Engineer: Which surface of the target, a bacterial Hit family protein, does this antibody Fv cover?

Analyst: It covers a short strand, the loops on either side and a neighbouring helix, a surface where charged side chains surround a hydrophobic patch. The structures and binding effects are all computed rather than measured, so they may be mistaken.

Engineer: The target sequence is MENCVFCKIINNEIPSEKLYEDEDFIVIKDINPVAPIHLLVIYKKHVPVIHELSEDDQRRFWKIFNIIKKLSEELNFKEYRIVQNNGKQAGQEIPHIHFHVIAGRKFGKIG

The starting Fv is VH: EVQLVQSGAEVKKPGASVKVSCKASGYTFTFYSISWVRQAPGQRLEWMGYIYLEDGITKYNEKFTGRVTITRDTSASTAYMELSSLRSEDTAVYYCARSKIIRGPGRISEFAYWGQGTLVTVSS VL: DIQMTQSPSSLSASVGDRVTITCRASQDIRNRLNWYQQKPGKAPKLLLYYASKLESGVPSRFSGSGSGTDYTLTISSLQPEDFATYFCQQDYSAPSTFGGGTKVEIK

A model of the two together, with the target as the first chain:
């Protein structure tokens, strides 16, 4: 989508610090980190929210934990929180499915 | 400290095969893919194919159809490229190369790290 | 296959000159364009990736620009160590393909 910042990053139209790429996902560093490690695991197809994923889309998500595991080993972090904000009220700022991976400090309770 | 060290130069006759090794160090071998790229004297670089090292999935340039086989030995952190039915035009320097970042299957990449090259000479 | 056409094939320049090398793809490659420097007897060295992002340790006199099918490598002030052959590479679609190279020679 022309107005989606993640689509532009995926198409190399704006710069990013990419850490991983395969046919379905990229991982970048968040430019406004909330923790010493703050990664974004971004689905390359523009789908805004979970309930709009087709069954075929959903099948591609099996690899996410393997991607995070490799990056946790490469960047040497062992404990982390994975957050997917689905919808505006849940804190989604960019309507394009992505997962936050945050690490490197103590985190409070959920909520 | 990422290093790719290739096997030594080879002289072969037409019709023979050659197998070039690429030993990796300084990183987690299975997190990346290895591509093979060759350069004939005075010619442009040619991408031959890659192997995704975690599961051994390969993709080949169809120009080399049926003649190129890329394999790996994960316990030795080594990738191999075998080229069969050699011809004089296969005389080239053969390189192994690794991407800058961790890659999954289905994508080709830039090449941030290169082996030193292996000269293969095919002459009658 | 995506064909990469690089120009010029060679050029002569003096230390301090601004050098421009172009690379044209036969179709849109979405900024999936990389630049390499190669000296005789050596493996290529990555200079730029994603069309314009500078590889670590590469001097800032190297820059890349372009989009779509047309891409440019610029050396803003040529230094003695920059005399080499330069190649572009697309990594948009398999098979990955390279330009024919541009030999930069001392005048």
């Amino acid at each position: 989508m022309e107005n989606c910042v993640f689509c532009k990053i995926i198409n190399n139209e704006i710069p990013s610090e990419k850490l991983y790429e395969d046919e379905d996902f990229i991982v970048i560093k968040d430019i406004n980190p909330v923790a010493p490690i703050h990664l974004l695991v971004i689905y390359k197809k523009h789908v805004p929210v979970i309930h709009e994923l087709s069954e075929d889309d959903q099948r591609r998500f099996w690899k996410i934990f393997n991607i995070i595991k490799k990056l946790s080993e490469e960047l040497n972090f062992k404990e982390y929180r994975i957050v997917q904000n689905n919808g505006k009220q849940a804190g989604q700022e960019i309507p394009h499915i992505h997962f936050h991976v945050i690490a490197g400090r103590k985190f409070g309770k959920i909520g | 400290e990422v290093q790719l060290v290739q096997s030594g130069a080879e002289v072969k006759k037409p019709g023979a095969s050659v197998k070039v090794s690429c030993k990796a160090s300084g990183y987690t071998f299975t997190f990346y893919s290895i591509s093979w790229v060759r350069q004939a004297p005075g010619q442009r670089l040619e991408w031959m194919g890659y192997i995704y090292l975690e599961d051994g999935i390969t993709k080949y340039n169809e120009k080399f159809t049926g003649r190129v086989t890329i394999t790996r030995d994960t316990s030795a952190s080594t990738a191999y490229m075998e080229l069969s039915s050699l011809r004089s035009e296969d005389t080239a320097v053969y390189y192994c190369a690794r991407s800058k970042i961790i890659r999954g299957p289905g994508r080709i990449s830039e090449f941030a790290y290169w082996g030193q090259g292996t000269l293969v000479t095919v002459s009658s | 296959d995506i064909q990469m056409t690089q120009s010029p094939s060679s050029l002569s320049a003096s230390v301090g000159d601004r050098v421009t090398i172009t690379c044209r793809a036969s179709q849109d490659i979405r900024n999936r364009l990389n630049w390499y420097q190669q000296k005789p007897g050596k493996a290529p060295k990555l200079l730029l990736y994603y069309a314009s992002k500078l590889e670590s340790g590469v001097p800032s006199r190297f820059s890349g620009s372009g989009s779509g099918t047309d891409y440019t490598l610029t050396i803003s002030s040529l230094q003695p160590e920059d005399f080499a052959t330069y190649f572009c590479q697309q990594d948009y679609s398999a098979p990955s393909t390279f330009g024919g190279g541009t030999k930069v020679e001392i005048k």

I number each chain sequentially, with HC for heavy and LC for light. How does the Fv sit?

Analyst: HC CDR3 runs along the target's strand, Leu19 to Glu21. HC CDR1 and CDR2 meet the helix at Lys70, Glu73 and Glu74, while the LC reaches Asn12, Lys18 and Glu21. Each variant is compared with the template, the best design so far, which for now is this Fv.

Engineer: Take HC E54D. Glu54, in CDR2, forms a salt bridge with target Lys70. Is the predicted binding stronger, weaker or unchanged?

Analyst: Essentially unchanged, so the template stays. Asp54 makes the same salt bridge. The flexible lysine can probably accommodate an acid that is one methylene shorter.

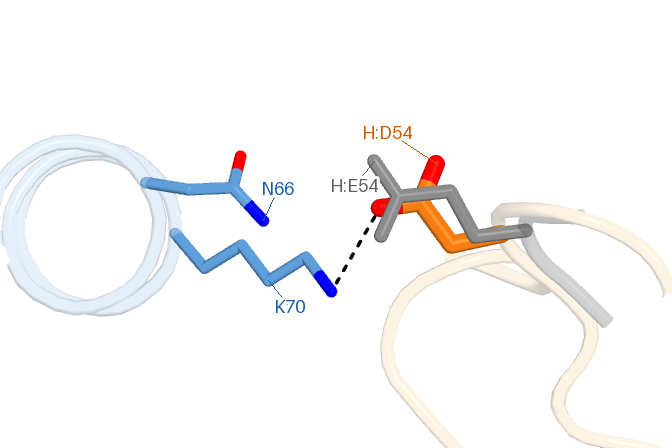
HC E54D beside target Asn66 and Lys70, with the old side chain in gray, the new one in orange and target residues in blue. Throughout, dashed lines are the polar contacts of just the one model drawn; only those that persist from model to model count as bonds in the text.

Engineer: In CDR1, HC Phe31 rests against target Lys70 and Glu73. Is the F31Q variant expected to bind more strongly than the template?

Analyst: No, it is predicted to be weaker. Gln31 still touches Lys70 and hydrogen-bonds to Glu73. An exposed hydrogen bond competes with water, and may not repay the loss of a ring covering the aliphatic parts of those side chains.

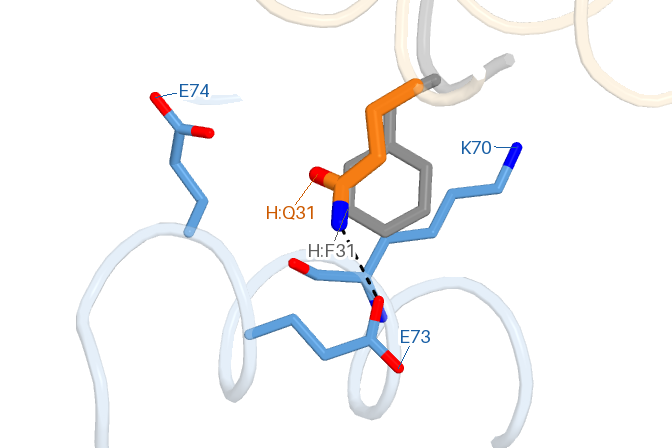
HC F31Q with target Lys70, Glu73 and Glu74.

Engineer: HC Ile102, in CDR3, nestles against target Tyr20, Lys70 and Glu74, and its backbone hydrogen-bonds to that of Glu21. Would I102Y count as affinity maturation?

Analyst: No, predicted affinity erodes sharply. The complex can't be placed with confidence, so there are no new contacts to read. A long, hydroxyl-tipped ring may fit poorly between the strand and the helix.

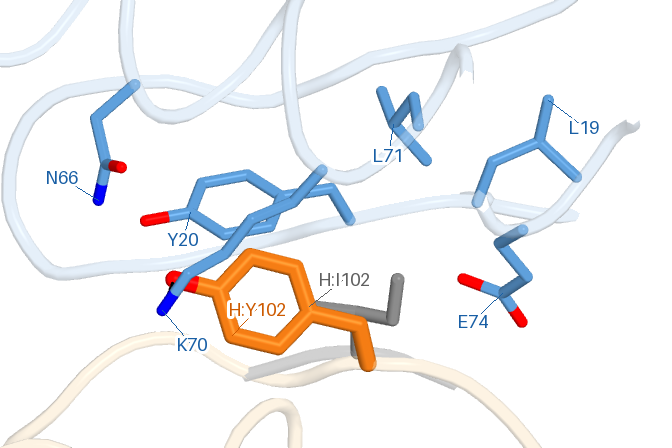
HC I102Y among target Leu19, Tyr20, Asn66, Lys70, Leu71 and Glu74.

Engineer: HC Tyr32, in CDR1, hydrogen-bonds to target Glu74. Can Y32K be regarded as beneficial for engaging the target?

Analyst: No, it is predicted to be highly detrimental, and no reliable binding geometry emerges. Lysine could in principle pair with the glutamate, but I suspect it lacks the shape and rigidity that the tyrosine supplies.

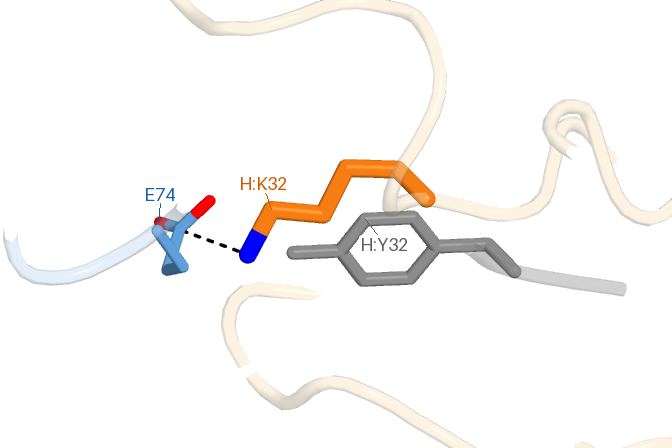
HC Y32K opposite target Glu74.

Engineer: HC Tyr52, in CDR2, hydrogen-bonds to target Lys70. Where does Y52F fall: stronger, weaker or no change?

Analyst: No appreciable change is predicted, and the template keeps tyrosine. Phe52 has no consistent contact with the target. The hydroxyl seems dispensable, perhaps because Lys70 also has HC Glu54 as a partner.

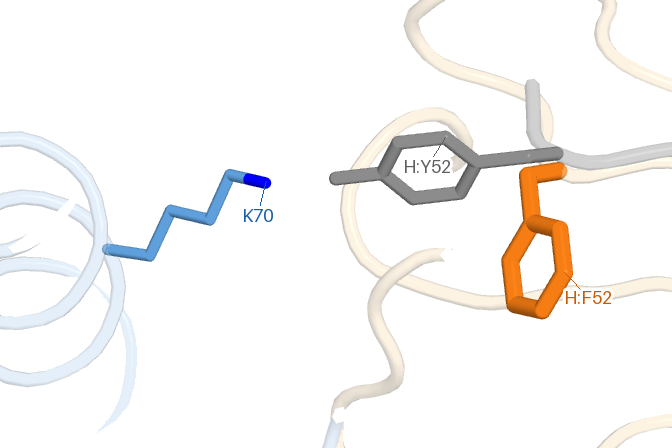
HC Y52F near target Lys70.

Engineer: Back to HC Ile102, between target Tyr20 and the helix. Does I102N make a stronger binder than the template?

Analyst: No, a far weaker one by prediction, with a pose too uncertain to interpret. Asparagine is close to isoleucine in size, so bulk can't be the only issue here. The site probably needs a nonpolar side chain.

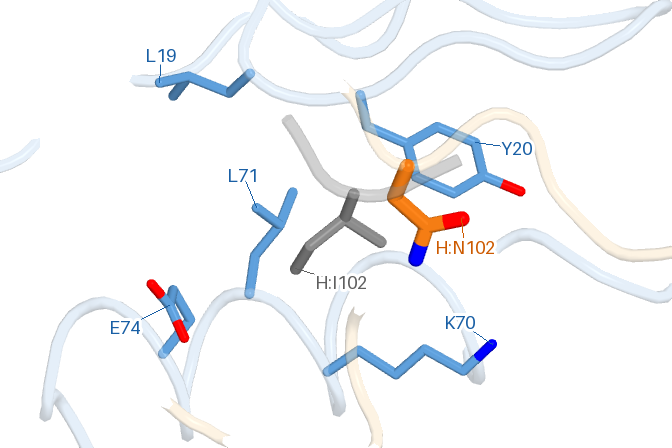
HC I102N among target Leu19, Tyr20, Lys70, Leu71 and Glu74.

Engineer: HC Gly106, in CDR3, only grazes target Glu23. Would G106D mature the affinity?

Analyst: No, computed affinity stays flat, and the mutation isn't kept. Asp106 puts a negative charge near Glu23, and HC Arg107 loses its contact with that residue. Water may screen the repulsion at this edge of the interface.

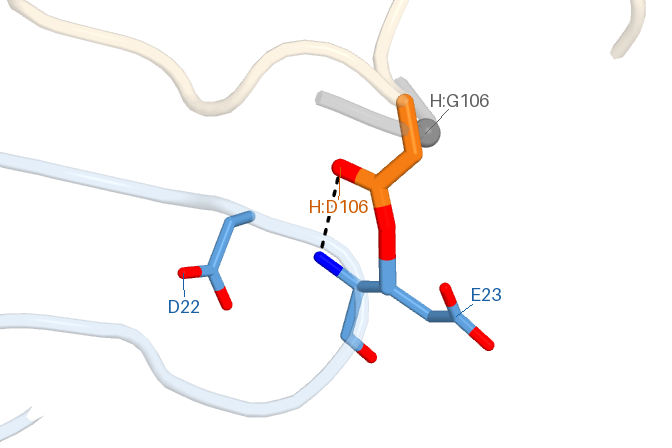
HC G106D beside target Asp22 and Glu23.

Engineer: In LC CDR2, Lys53 brushes target Ser16 and Glu17. Does K53L benefit target engagement?

Analyst: Yes, it is predicted to be beneficial, and this variant becomes the template. Leu53 settles against target Pro15 and Ser16, and LC Arg30 gains a backbone hydrogen bond to Asn12. Proline's ring is nonpolar, so leucine plausibly suits this loop better than a charge that was doing little.

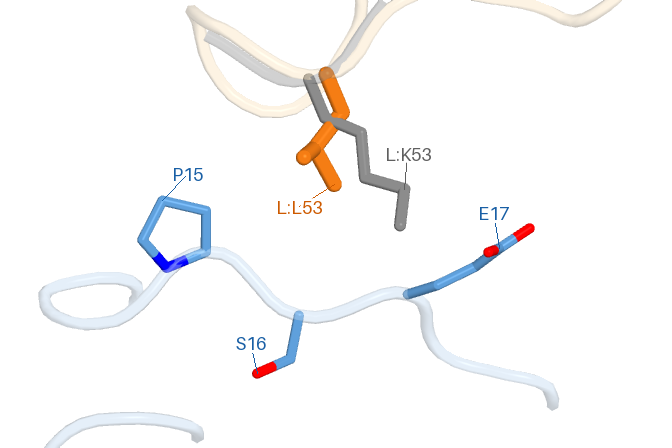
LC K53L by target Pro15, Ser16 and Glu17.

Engineer: In this template LC Tyr50, also in CDR2, leans on target Lys18 and hydrogen-bonds to Glu21. Is Y50D stronger, weaker or the same?

Analyst: Stronger in the predictions, so it joins K53L in the template. Asp50 gives up the tyrosine's contacts and forms a salt bridge with Lys18. That charge pairing is likely worth more, especially as Glu21 still has arginine partners on both chains.

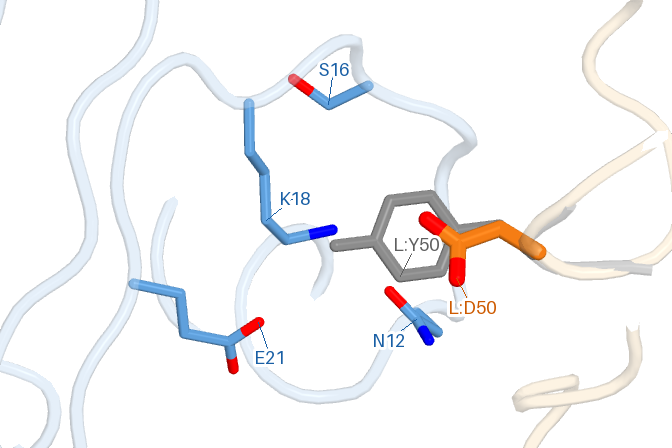
LC Y50D with target Asn12, Ser16, Lys18 and Glu21.

Engineer: HC Ile101, in CDR3, lies along target Lys18, Leu19 and Tyr20. Does I101L bind more strongly than the template?

Analyst: No, it is predicted to be much weaker. Leu101 keeps Lys18 and Leu19 but loses Tyr20. HC Ile102 also loses its backbone bond to Glu21, and LC Leu53 comes off Pro15, although HC Glu54 gains a hydrogen bond to Asn66. Isoleucine branches next to the backbone and favors an extended chain, so moving the branch may disturb the loop's alignment with the strand.

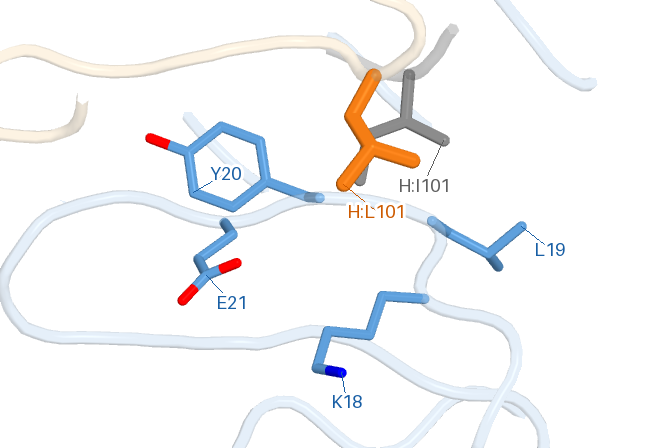
HC I101L along target Lys18, Leu19, Tyr20 and Glu21.

Engineer: HC Ile102 still touches target Tyr20, Lys70 and Glu74, with its backbone bonded to Glu21. Would I102F be an affinity-maturing mutation?

Analyst: No, it erodes predicted affinity, though it isn't the collapse seen with tyrosine or asparagine. Phe102 contacts Tyr20, Lys70 and Leu71, but the Glu74 contact and the backbone bond are gone. Together these variants suggest a site that needs a hydrophobic side chain compact enough to leave the backbones paired.

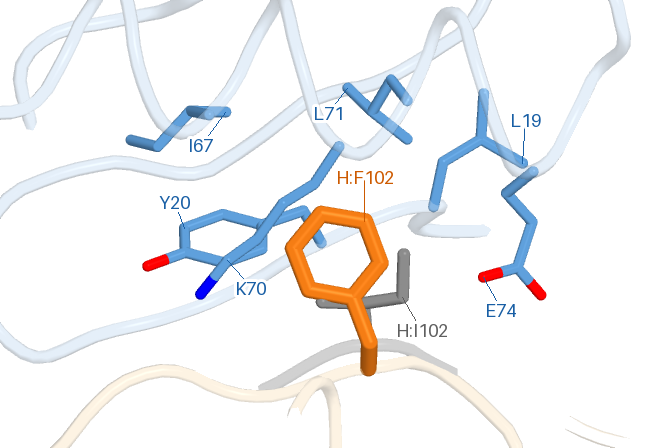
HC I102F among target Leu19, Tyr20, Ile67, Lys70, Leu71 and Glu74.

Engineer: HC Arg107, in CDR3, touches target Asp22 and sits near the similarly charged Lys44. Is R107N helpful for engagement?

Analyst: No, it is predicted to be inconsequential, and the template stands. Asn107 lies against Glu21 and Asp22, with no charge to repel Lys44. Any relief may be offset by giving up arginine's long side chain and its general attraction to the nearby acids.

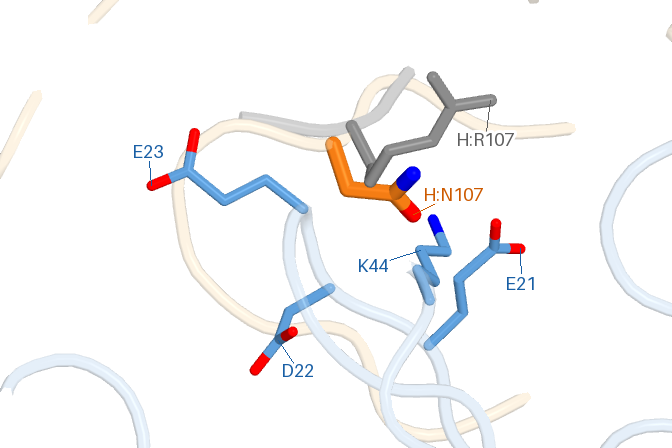
HC R107N with target Glu21, Asp22, Glu23 and Lys44.

Engineer: HC Gly104, in CDR3, makes a backbone-to-backbone hydrogen bond with target Glu21. Which bin does G104Y go in: stronger, weaker or unchanged?

Analyst: Weaker, by a large predicted margin. The bond survives, and HC Ile102 gains a backbone bond to Leu19. However, HC Arg107 leaves Asp22, and neither it nor LC Arg32 remains near Lys44. These changes don't readily explain so large a drop. The loop may need glycine's small size or backbone freedom.

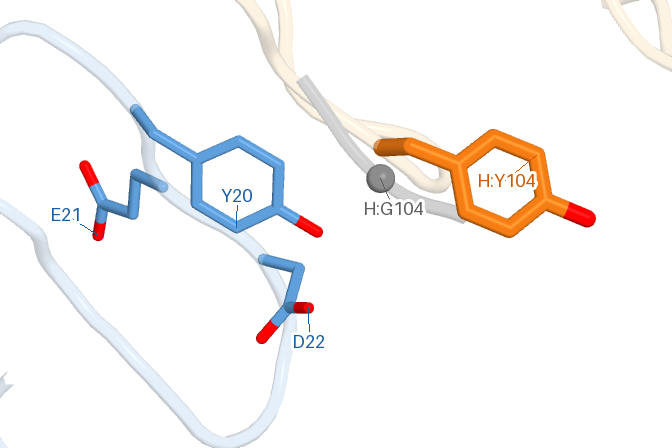
HC G104Y next to target Tyr20, Glu21 and Asp22.

Engineer: LC Ser52, in CDR2, makes only glancing contact with target Pro15. Is the S52A variant a stronger binder?

Analyst: No, it is predicted to be equivalent, so serine stays. Ala52 makes no lasting contact, and the hydroxyl was probably contributing little.

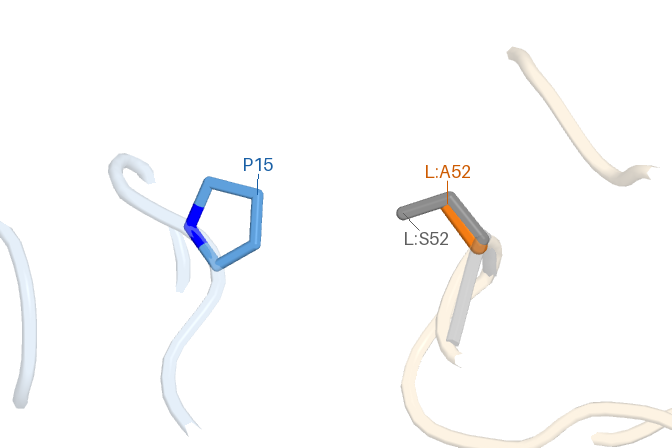
LC S52A near target Pro15.

Engineer: In the current template, HC Tyr32 both hydrogen-bonds to target Glu74 and rests against it. Would Y32G mature the affinity?

Analyst: No, modelled affinity falls. Gly32 doesn't engage the target, and a new contact between HC Arg107 and Glu21 fails to compensate. With lysine also faring badly, the tyrosine's ring and hydroxyl look well matched to Glu74, though these variants don't separate their contributions.

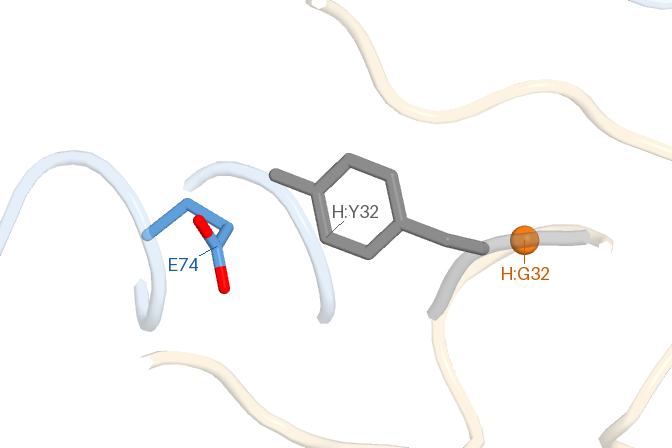
HC Y32G opposite target Glu74.

Engineer: HC Arg107 remains against target Asp22 and close to Lys44. Can R107M be regarded as beneficial?

Analyst: Yes, it is predicted to help, and it enters the template. Met107 lies against Glu21 and Asp22 and carries no charge toward Lys44. Asparagine did the same without a gain, so neither those contacts nor charge removal alone explains the result. Methionine's longer, nonpolar chain may cover the aliphatic parts of those acids better.

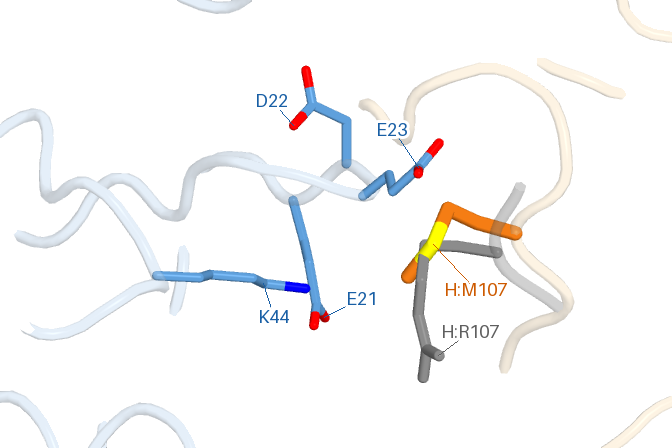
HC R107M with target Glu21, Asp22, Glu23 and Lys44.

Engineer: Which design is best overall?

Analyst: The one carrying LC Y50D/K53L and HC R107M. It has a confidently modelled interface and is predicted to bind far better than the starting Fv.

Its sequence is VH: EVQLVQSGAEVKKPGASVKVSCKASGYTFTFYSISWVRQAPGQRLEWMGYIYLEDGITKYNEKFTGRVTITRDTSASTAYMELSSLRSEDTAVYYCARSKIIRGPGMISEFAYWGQGTLVTVSS VL: DIQMTQSPSSLSASVGDRVTITCRASQDIRNRLNWYQQKPGKAPKLLLYDASLLESGVPSRFSGSGSGTDYTLTISSLQPEDFATYFCQQDYSAPSTFGGGTKVEIK

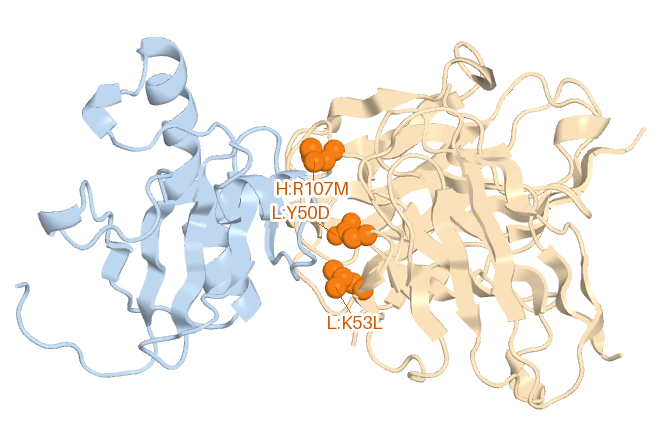
The whole final complex, with the target in pale blue, the binder in pale orange and the side chains that differ from the start as orange spheres.

Engineer: What does this target want from a binder?

Analyst: The predictions favor an HC CDR3 closely fitted to the target's strand, with isoleucines at 101 and 102 against Tyr20, glycine at 104, and backbone hydrogen bonds to Glu21. HC Arg103 and LC Arg32 also form salt bridges with Glu21, though neither is tested by mutation. At the helix, the predictions favor HC Phe31 over Lys70 and Glu73, and HC Tyr32 against Glu74. Either acid serves at HC 54 opposite Lys70.

The predicted gains lie around that core: an acid at LC 50 for Lys18, leucine at LC 53 for Pro15, and methionine at HC 107 over Glu21 and Asp22. The mutations tried at HC 52, HC 106 and LC 52 make little difference. The predictions argue against aromatic or polar replacements at HC 102, bulk at HC 104, even leucine at HC 101, and giving up the rings at HC 31 and 32.